# Designing a minibinder for UPF0145 protein C814_00022

Target, UPF0145 protein C814_00022: MLLVTTETIAGKELELLGLVKGSTIQSKNIGRDITQGLKTLVGGELKSYTDMMNQARQIATNRMIEEAQALGADAIVGVRYTSSSILQGAAEVMAYGTAAKYQ

Starting binder: SDELQILAFLLGLVAKAYDNPEIKRLATEIVYRLQDYMRRHPDPESPEVKRLVRELMKVLRKVIKAIEDDAPDEELIEALREVLAVVKAN

Predicted starting complex, target first:
Amino acid sequence: MLLVTTETIAGKELELLGLVKGSTIQSKNIGRDITQGLKTLVGGELKSYTDMMNQARQIATNRMIEEAQALGADAIVGVRYTSSSILQGAAEVMAYGTAAKYQ
Amino acid sequence: SDELQILAFLLGLVAKAYDNPEIKRLATEIVYRLQDYMRRHPDPESPEVKRLVRELMKVLRKVIKAIEDDAPDEELIEALREVLAVVKAN
Repeated sequence: MLLVTTETIAGKELELLGLVKGSTIQSKNIGRDITQGLKTLVGGELKSYTDMMNQARQIATNRMIEEAQALGADAIVGVRYTSSSILQGAAEVMAYGTAAKYQ
Repeated sequence: SDELQILAFLLGLVAKAYDNPEIKRLATEIVYRLQDYMRRHPDPESPEVKRLVRELMKVLRKVIKAIEDDAPDEELIEALREVLAVVKAN
């Protein structure tokens, strides 16, 4: 799946399939994400906040790609990342963009 | 301390994930107190910070079990109260 921050891809005509997004907070996954994070912390495997945030971005990206794949997309254009504070020191990481199919 | 920052992040997710007001209150209070503690103790290598991290890791196992087992909210509330007690002692 090609991901770009631009609205177009040179040499491609695009059918826009709609908004796709992925986040570290999705209702179907949030309990598992919490327990896995806590287990990794307690087990000593997760020691860096930076590494946790890098993993969170990857999780959000993969979830966005899964949505685009379900729509039959070839690419996602206008890709953006955002984070929002849930509480001081806690953040949701979200990836979003427009799923597109080559014509 | 990165461990305390990670814990604050994960407990922030607990506060978001549960509708129960007492779970939200406990998780939110623990996050606030952890952030306050980190402001008061900026050296993650100090013996006090390392001791708090060890004590927290012991009580977090009950939180993990309650969430993993999809236990009644009262079990998670009890586990969060144990975490809060450890943080309050510091």

Every structure and outcome here is a computed estimate, plausible but not measured.

## Round 1

Problem: With the starting binder as the template, what does F9L+L13I+I64L do?

Solution: Predicted binding is reduced. In the template, F9 packs against target M52 and A91, L13 against target I25 and I34, and I64 against target L38 and K39. The variant has no reliable pose. All three replacements stay hydrophobic, so shape may matter, but no single edit can be blamed.

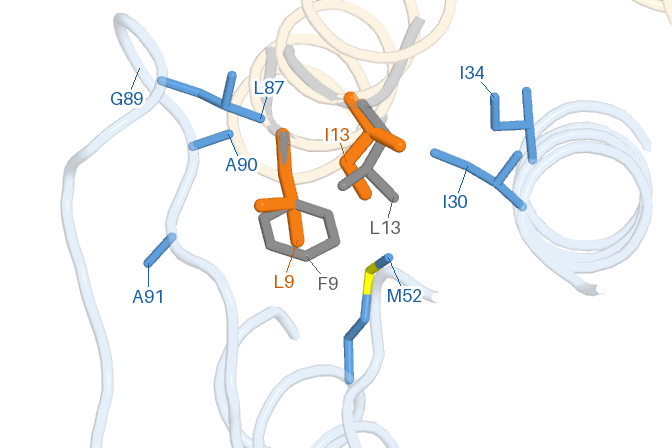
F9L and L13I near target I34, M52 and A91, with old side chains gray, new ones orange and target residues blue. The close-ups each come from a single predicted structure, whose polar contacts are dashed; some don't hold up in repeat predictions, and the text doesn't count them.

## Round 2

Problem: How does V14Y, in binder helix 1, fare?

Solution: Predicted binding is essentially unchanged. Valine touches target I34. Tyrosine also reaches target G31 and L38, hydrogen bonding to T35 and the G31 backbone. These additions bring no clear benefit, and V14 stays.

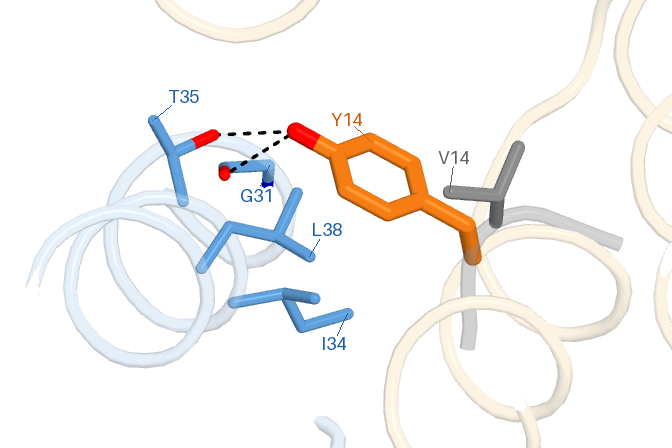
V14Y beside target G31, I34, T35 and L38.

## Round 3

Problem: What follows from D2S+R39Y, in binder helices 1 and 2?

Solution: Computed binding goes down. D2 rests against target S48 and Y49 and hydrogen bonds to the Y49 backbone, whereas the shorter serine only grazes S48. Binder position 39 has no stable target contact either way, making D2S the likelier cause. Both edits are dropped.

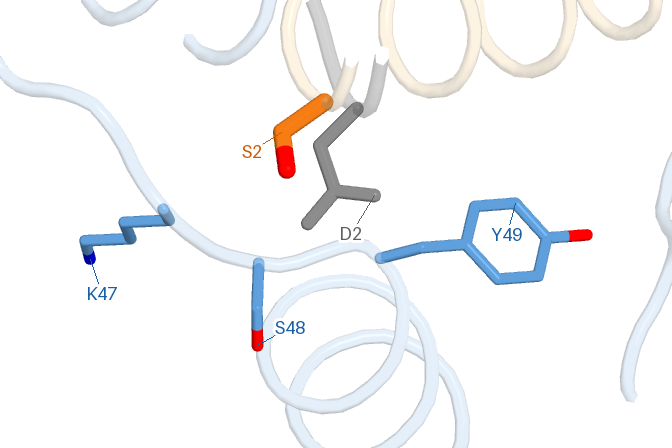
D2S beside target K47, S48 and Y49.

## Round 4

Problem: What does L13M do on its own?

Solution: The modelled interface improves, and M13 enters the template. Both side chains contact target I25 and I34, so no new partner explains the gain. Flexible, unbranched methionine may fit these hydrophobic residues more closely.

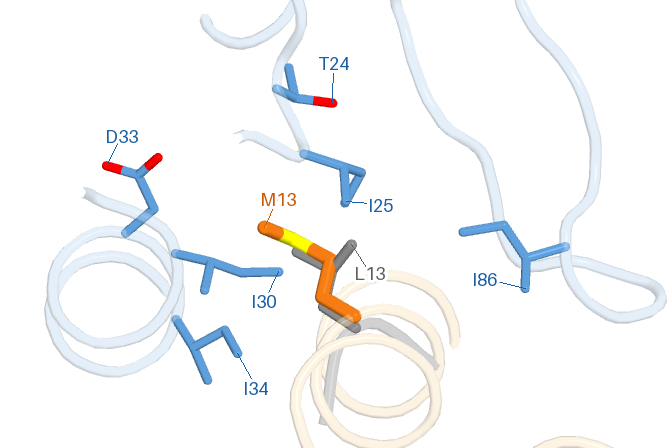
L13M near target I25, D33 and I34.

## Round 5

Problem: How does Q35Y, in binder helix 2, compare with the template?

Solution: It ranks about level and is not kept. Glutamine lies against target Q88. The larger tyrosine also covers target G89 and hydrogen bonds to its backbone, while binder K16 gains a hydrogen bond to target S84, all without clear advantage.

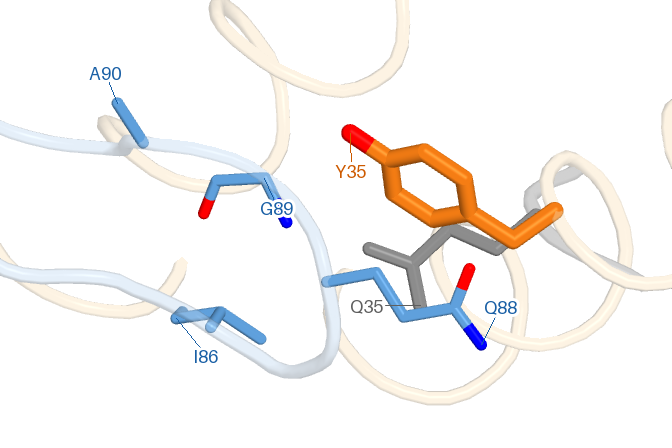
Q35Y beside target Q88 and G89.

## Round 6

Problem: What is the effect of L10H+T28I+Q35Y?

Solution: Predicted binding is improved, and all three edits are kept. H10 retains leucine's contacts with target G37 and L38. Binder position 28 shifts from target L87 to I86, a suitable partner for nonpolar isoleucine, and Y35 spans target Q88 and G89. Since Q35Y alone is neutral, the gain probably involves the other edits.

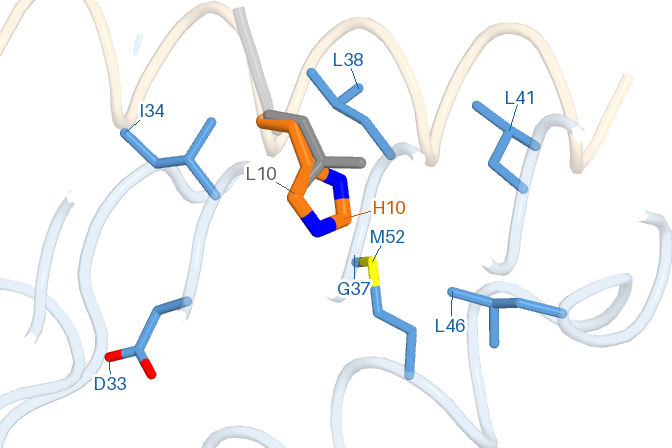
L10H near target G37, L38 and L41.

## Round 7

Problem: What happens with E3L+F9W, both in binder helix 1?

Solution: Computed binding holds about steady, as does the template. L3 keeps target L41 and adds K47. W9 retains target M52, M53 and A91, trading A90 for E92 and V93. Binder K16 loses target S84, A91 and E92, which may offset any benefit from the larger ring.

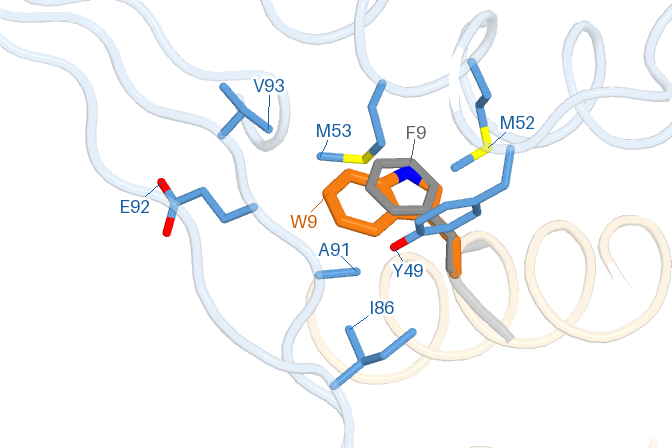
F9W near target M52, M53, A91, E92 and V93.

## Round 8

Problem: How does D2I+R61K+I64H fare?

Solution: The modelled interface deteriorates sharply, leaving no trustworthy pose. Isoleucine cannot make D2's side-chain hydrogen bond, and lysine shortens the residue lying on target V42. Polar histidine replaces I64, which packs against target T35, L38 and K39. Any of these could contribute, and none is kept.

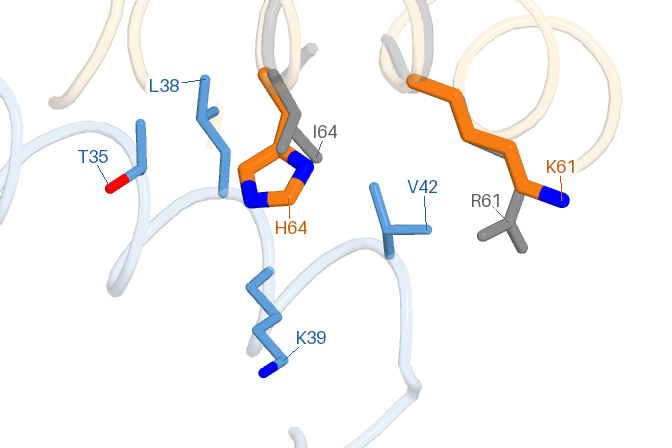
I64H and R61K near target T35, L38, K39 and V42.

## Round 9

Problem: What does L7E+H10G+Y32F do?

Solution: Predicted binding is greatly reduced, with no dependable pose, so the template stands. E7 puts a charge where leucine brushes target L38 and L41. G10 removes the side chain covering target G37 and L38 and may loosen the helix. These seem likelier causes than losing Y32's hydroxyl near target L87, though none is isolated.

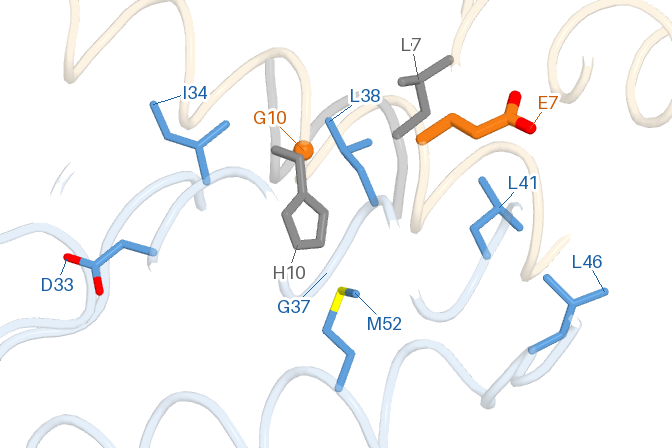
H10G and L7E near target G37, L38 and L41.

## Round 10

Problem: What comes of adding two arginines through E3R+Y32R?

Solution: The predicted effect is positive, and both join the template. R3 keeps glutamate's contact with target L41 and adds a hydrogen bond to its backbone, which suits arginine's long reach and donor groups. R32 lies against target L87 as tyrosine does. Binder A15 and K16 also pick up target I86. Neither edit can take sole credit.

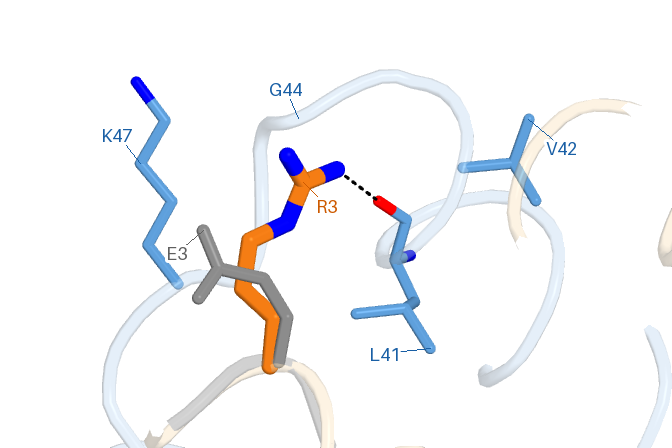
E3R near target L41, V42 and G44.

## Round 11

Problem: How does Q5Y+K16G+I64F compare with the template?

Solution: It ranks far lower, cannot be placed confidently and is discarded. Glycine erases K16's packing against target I25, S84, I86 and A91 and its hydrogen bond to S84. Phenylalanine may crowd I64's site by target L38, and tyrosine adds bulk beside target Y49. Their separate effects are unknown.

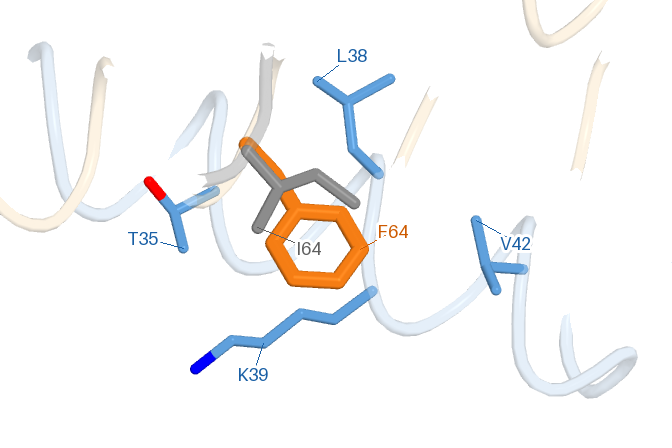
I64F beside target T35, L38, K39 and V42.

## Round 12

Problem: What does Q5R do alone?

Solution: Predicted binding shows no clear change, so Q5 stays. Glutamine and arginine both lie against target Y49. Arginine can interact favorably with aromatic rings, but no advantage appears here.

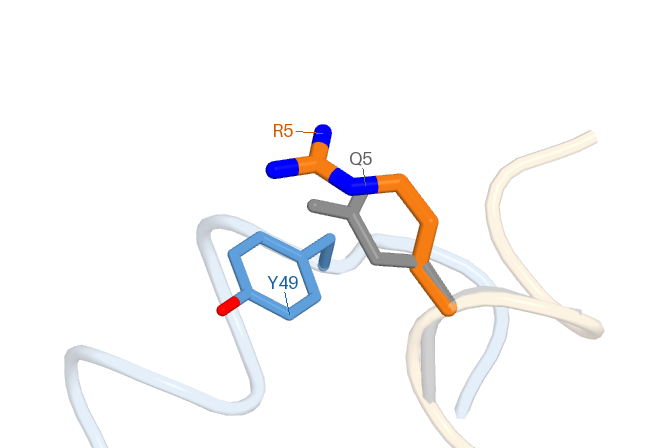
Q5R beside target Y49.

## Round 13

Problem: What is the effect of I6V, in binder helix 1?

Solution: Computed binding goes down, and I6 is retained. Isoleucine nestles among target L41, L46, K47, S48, Y49 and M52. Valine, one carbon smaller, loses K47 and S48, suggesting that it underfills this largely hydrophobic site.

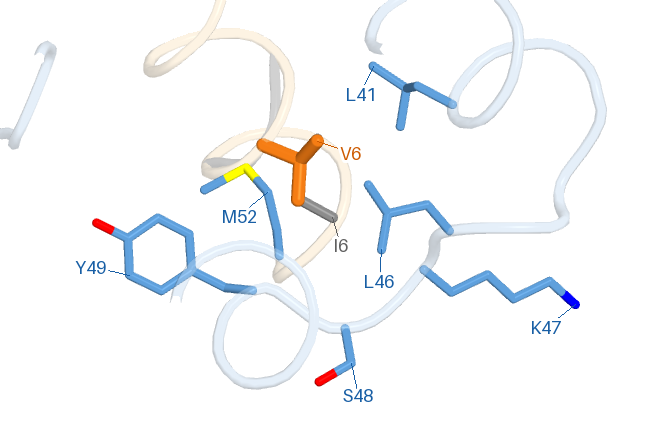
I6V among target L41, L46, K47, S48, Y49 and M52.

## Round 14

Problem: How does Q5K+M13L+Y35Q fare?

Solution: The predicted effect is negative, and the edits are dropped. K5 still touches target Y49, and L13 target I25 and I34. Q35 exchanges tyrosine's packing on target Q88 and G89 for a hydrogen bond to the Q88 backbone. Round 4 makes the loss of methionine a plausible cause, though it is not isolated here.

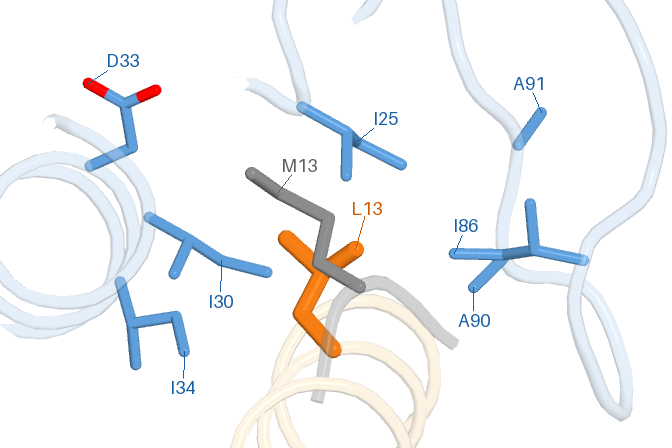
M13L near target I25, D33 and I34.

## Round 15

Problem: What follows from Q5M+Y35F+L60Y?

Solution: Predicted binding is sharply reduced, no convincing pose emerges, and the template stands. M5 makes the contact with target Y49 nonpolar, and F35 removes a hydroxyl near target Q88 and G89. Y60 may be too bulky where leucine meets target V42, but the cause remains uncertain.

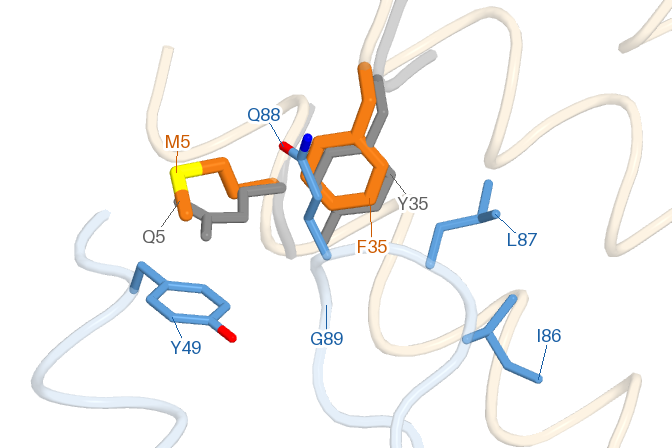
Y35F and Q5M near target Y49, Q88 and G89.

## Round 16

Problem: What does D2Y+F9H do to the interface?

Solution: The modelled interface deteriorates severely, and neither edit is kept. Y2 retains target S48 but loses Y49 and its backbone hydrogen bond. The smaller, more polar H9 hydrogen bonds to the target A91 backbone but gives up M53 and A90. Binder I6 also loses target K47 and Y49, suggesting that helix 1 sits less snugly.

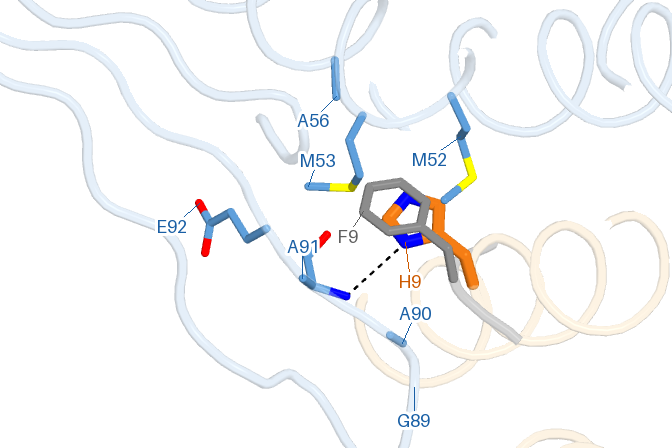
F9H near target M52, M53, A90 and A91.

## Round 17

Problem: What happens with L60A, in binder helix 3?

Solution: Computed binding is about the same, and L60 stays. Leucine packs against target V42, while alanine hardly reaches it. The contact appears dispensable, perhaps because binder M57 and R61 also cover V42.

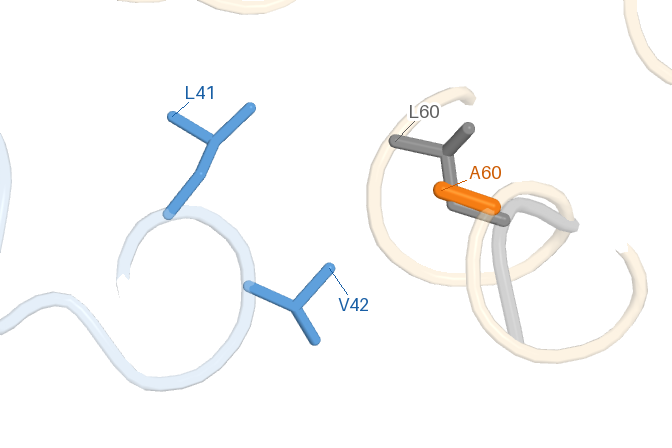
L60A beside target L41 and V42.

## Round 18

Problem: How does L11M, in binder helix 1, fare?

Solution: It ranks higher and becomes the template. Leucine has no consistent target contact, while the longer methionine just reaches target L38. Binder K16 also gains target E92, and binder I28 gains target L87. With so light a direct contact, the benefit may be partly indirect.

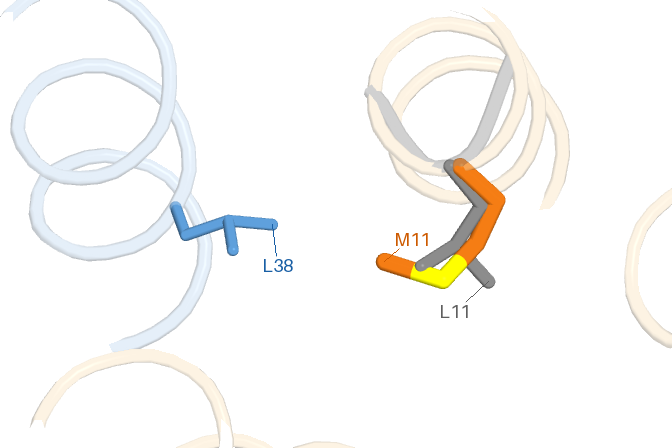
L11M beside target L38.

## Round 19

Problem: What is the effect of Q5R+Y18L+L60A?

Solution: Predicted binding is improved, and all three edits are kept. R5 stays on target Y49, and A60 only skims target V42. In a binder loop, position 18 swaps a faint contact with target I34 for one with I30. Binder M11, I64 and I67 gain packing on target L38, V42 and I34, respectively. Q5R and L60A are each neutral alone, so Y18L or the combination may help the helices settle.

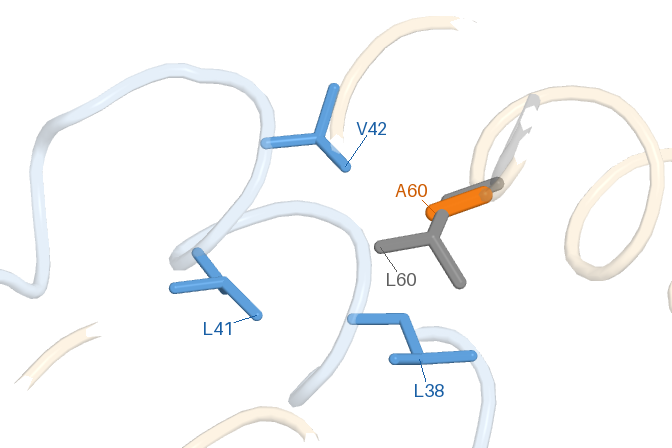
L60A near target L38, L41 and V42.

## What the predictions favor

The round 19 design is the best overall, with a confidently modelled interface and predicted binding far better than the start. It carries E3R+Q5R+L10H+L11M+L13M+Y18L+T28I+Y32R+Q35Y+L60A.

Final binder: SDRLRILAFHMGMVAKALDNPEIKRLAIEIVRRLYDYMRRHPDPESPEVKRLVRELMKVARKVIKAIEDDAPDEELIEALREVLAVVKAN

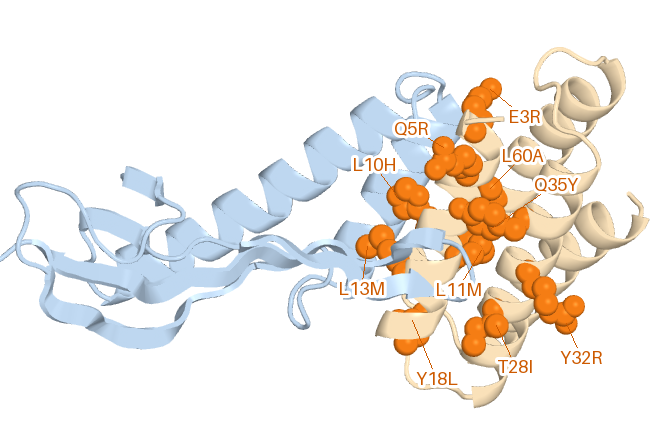
The final complex, with the target pale blue, the binder pale orange and side chains that differ from the start as orange spheres.

The predictions favor close, mostly hydrophobic packing along binder helix 1. Isoleucine at position 6 fills the site around target L41, L46 and M52, and a large aromatic at 9 covers target M52 and A91. Methionine is preferred to leucine at 11 and 13, by target L38 and I34. H10 covers target G37 and L38, while D2, R3 and K16 supply hydrogen bonds to target Y49, L41 and S84.

In binder helix 2, the favored design sets I28, R32 and Y35 along target I86 to G89, though their individual benefits are unproven. In helix 3, it keeps I64 against target L38 and a salt bridge from E68 to target K39. Position 60 tolerates alanine.

The clearest edit to avoid is shrinking I6. Replacing D2 or I64, putting a smaller residue at 9, or introducing glycine at 10 or 16 always accompanies reduced predicted binding, though only in combined edits. Extra hydrogen bonds alone, as with V14Y, do not guarantee a predicted gain.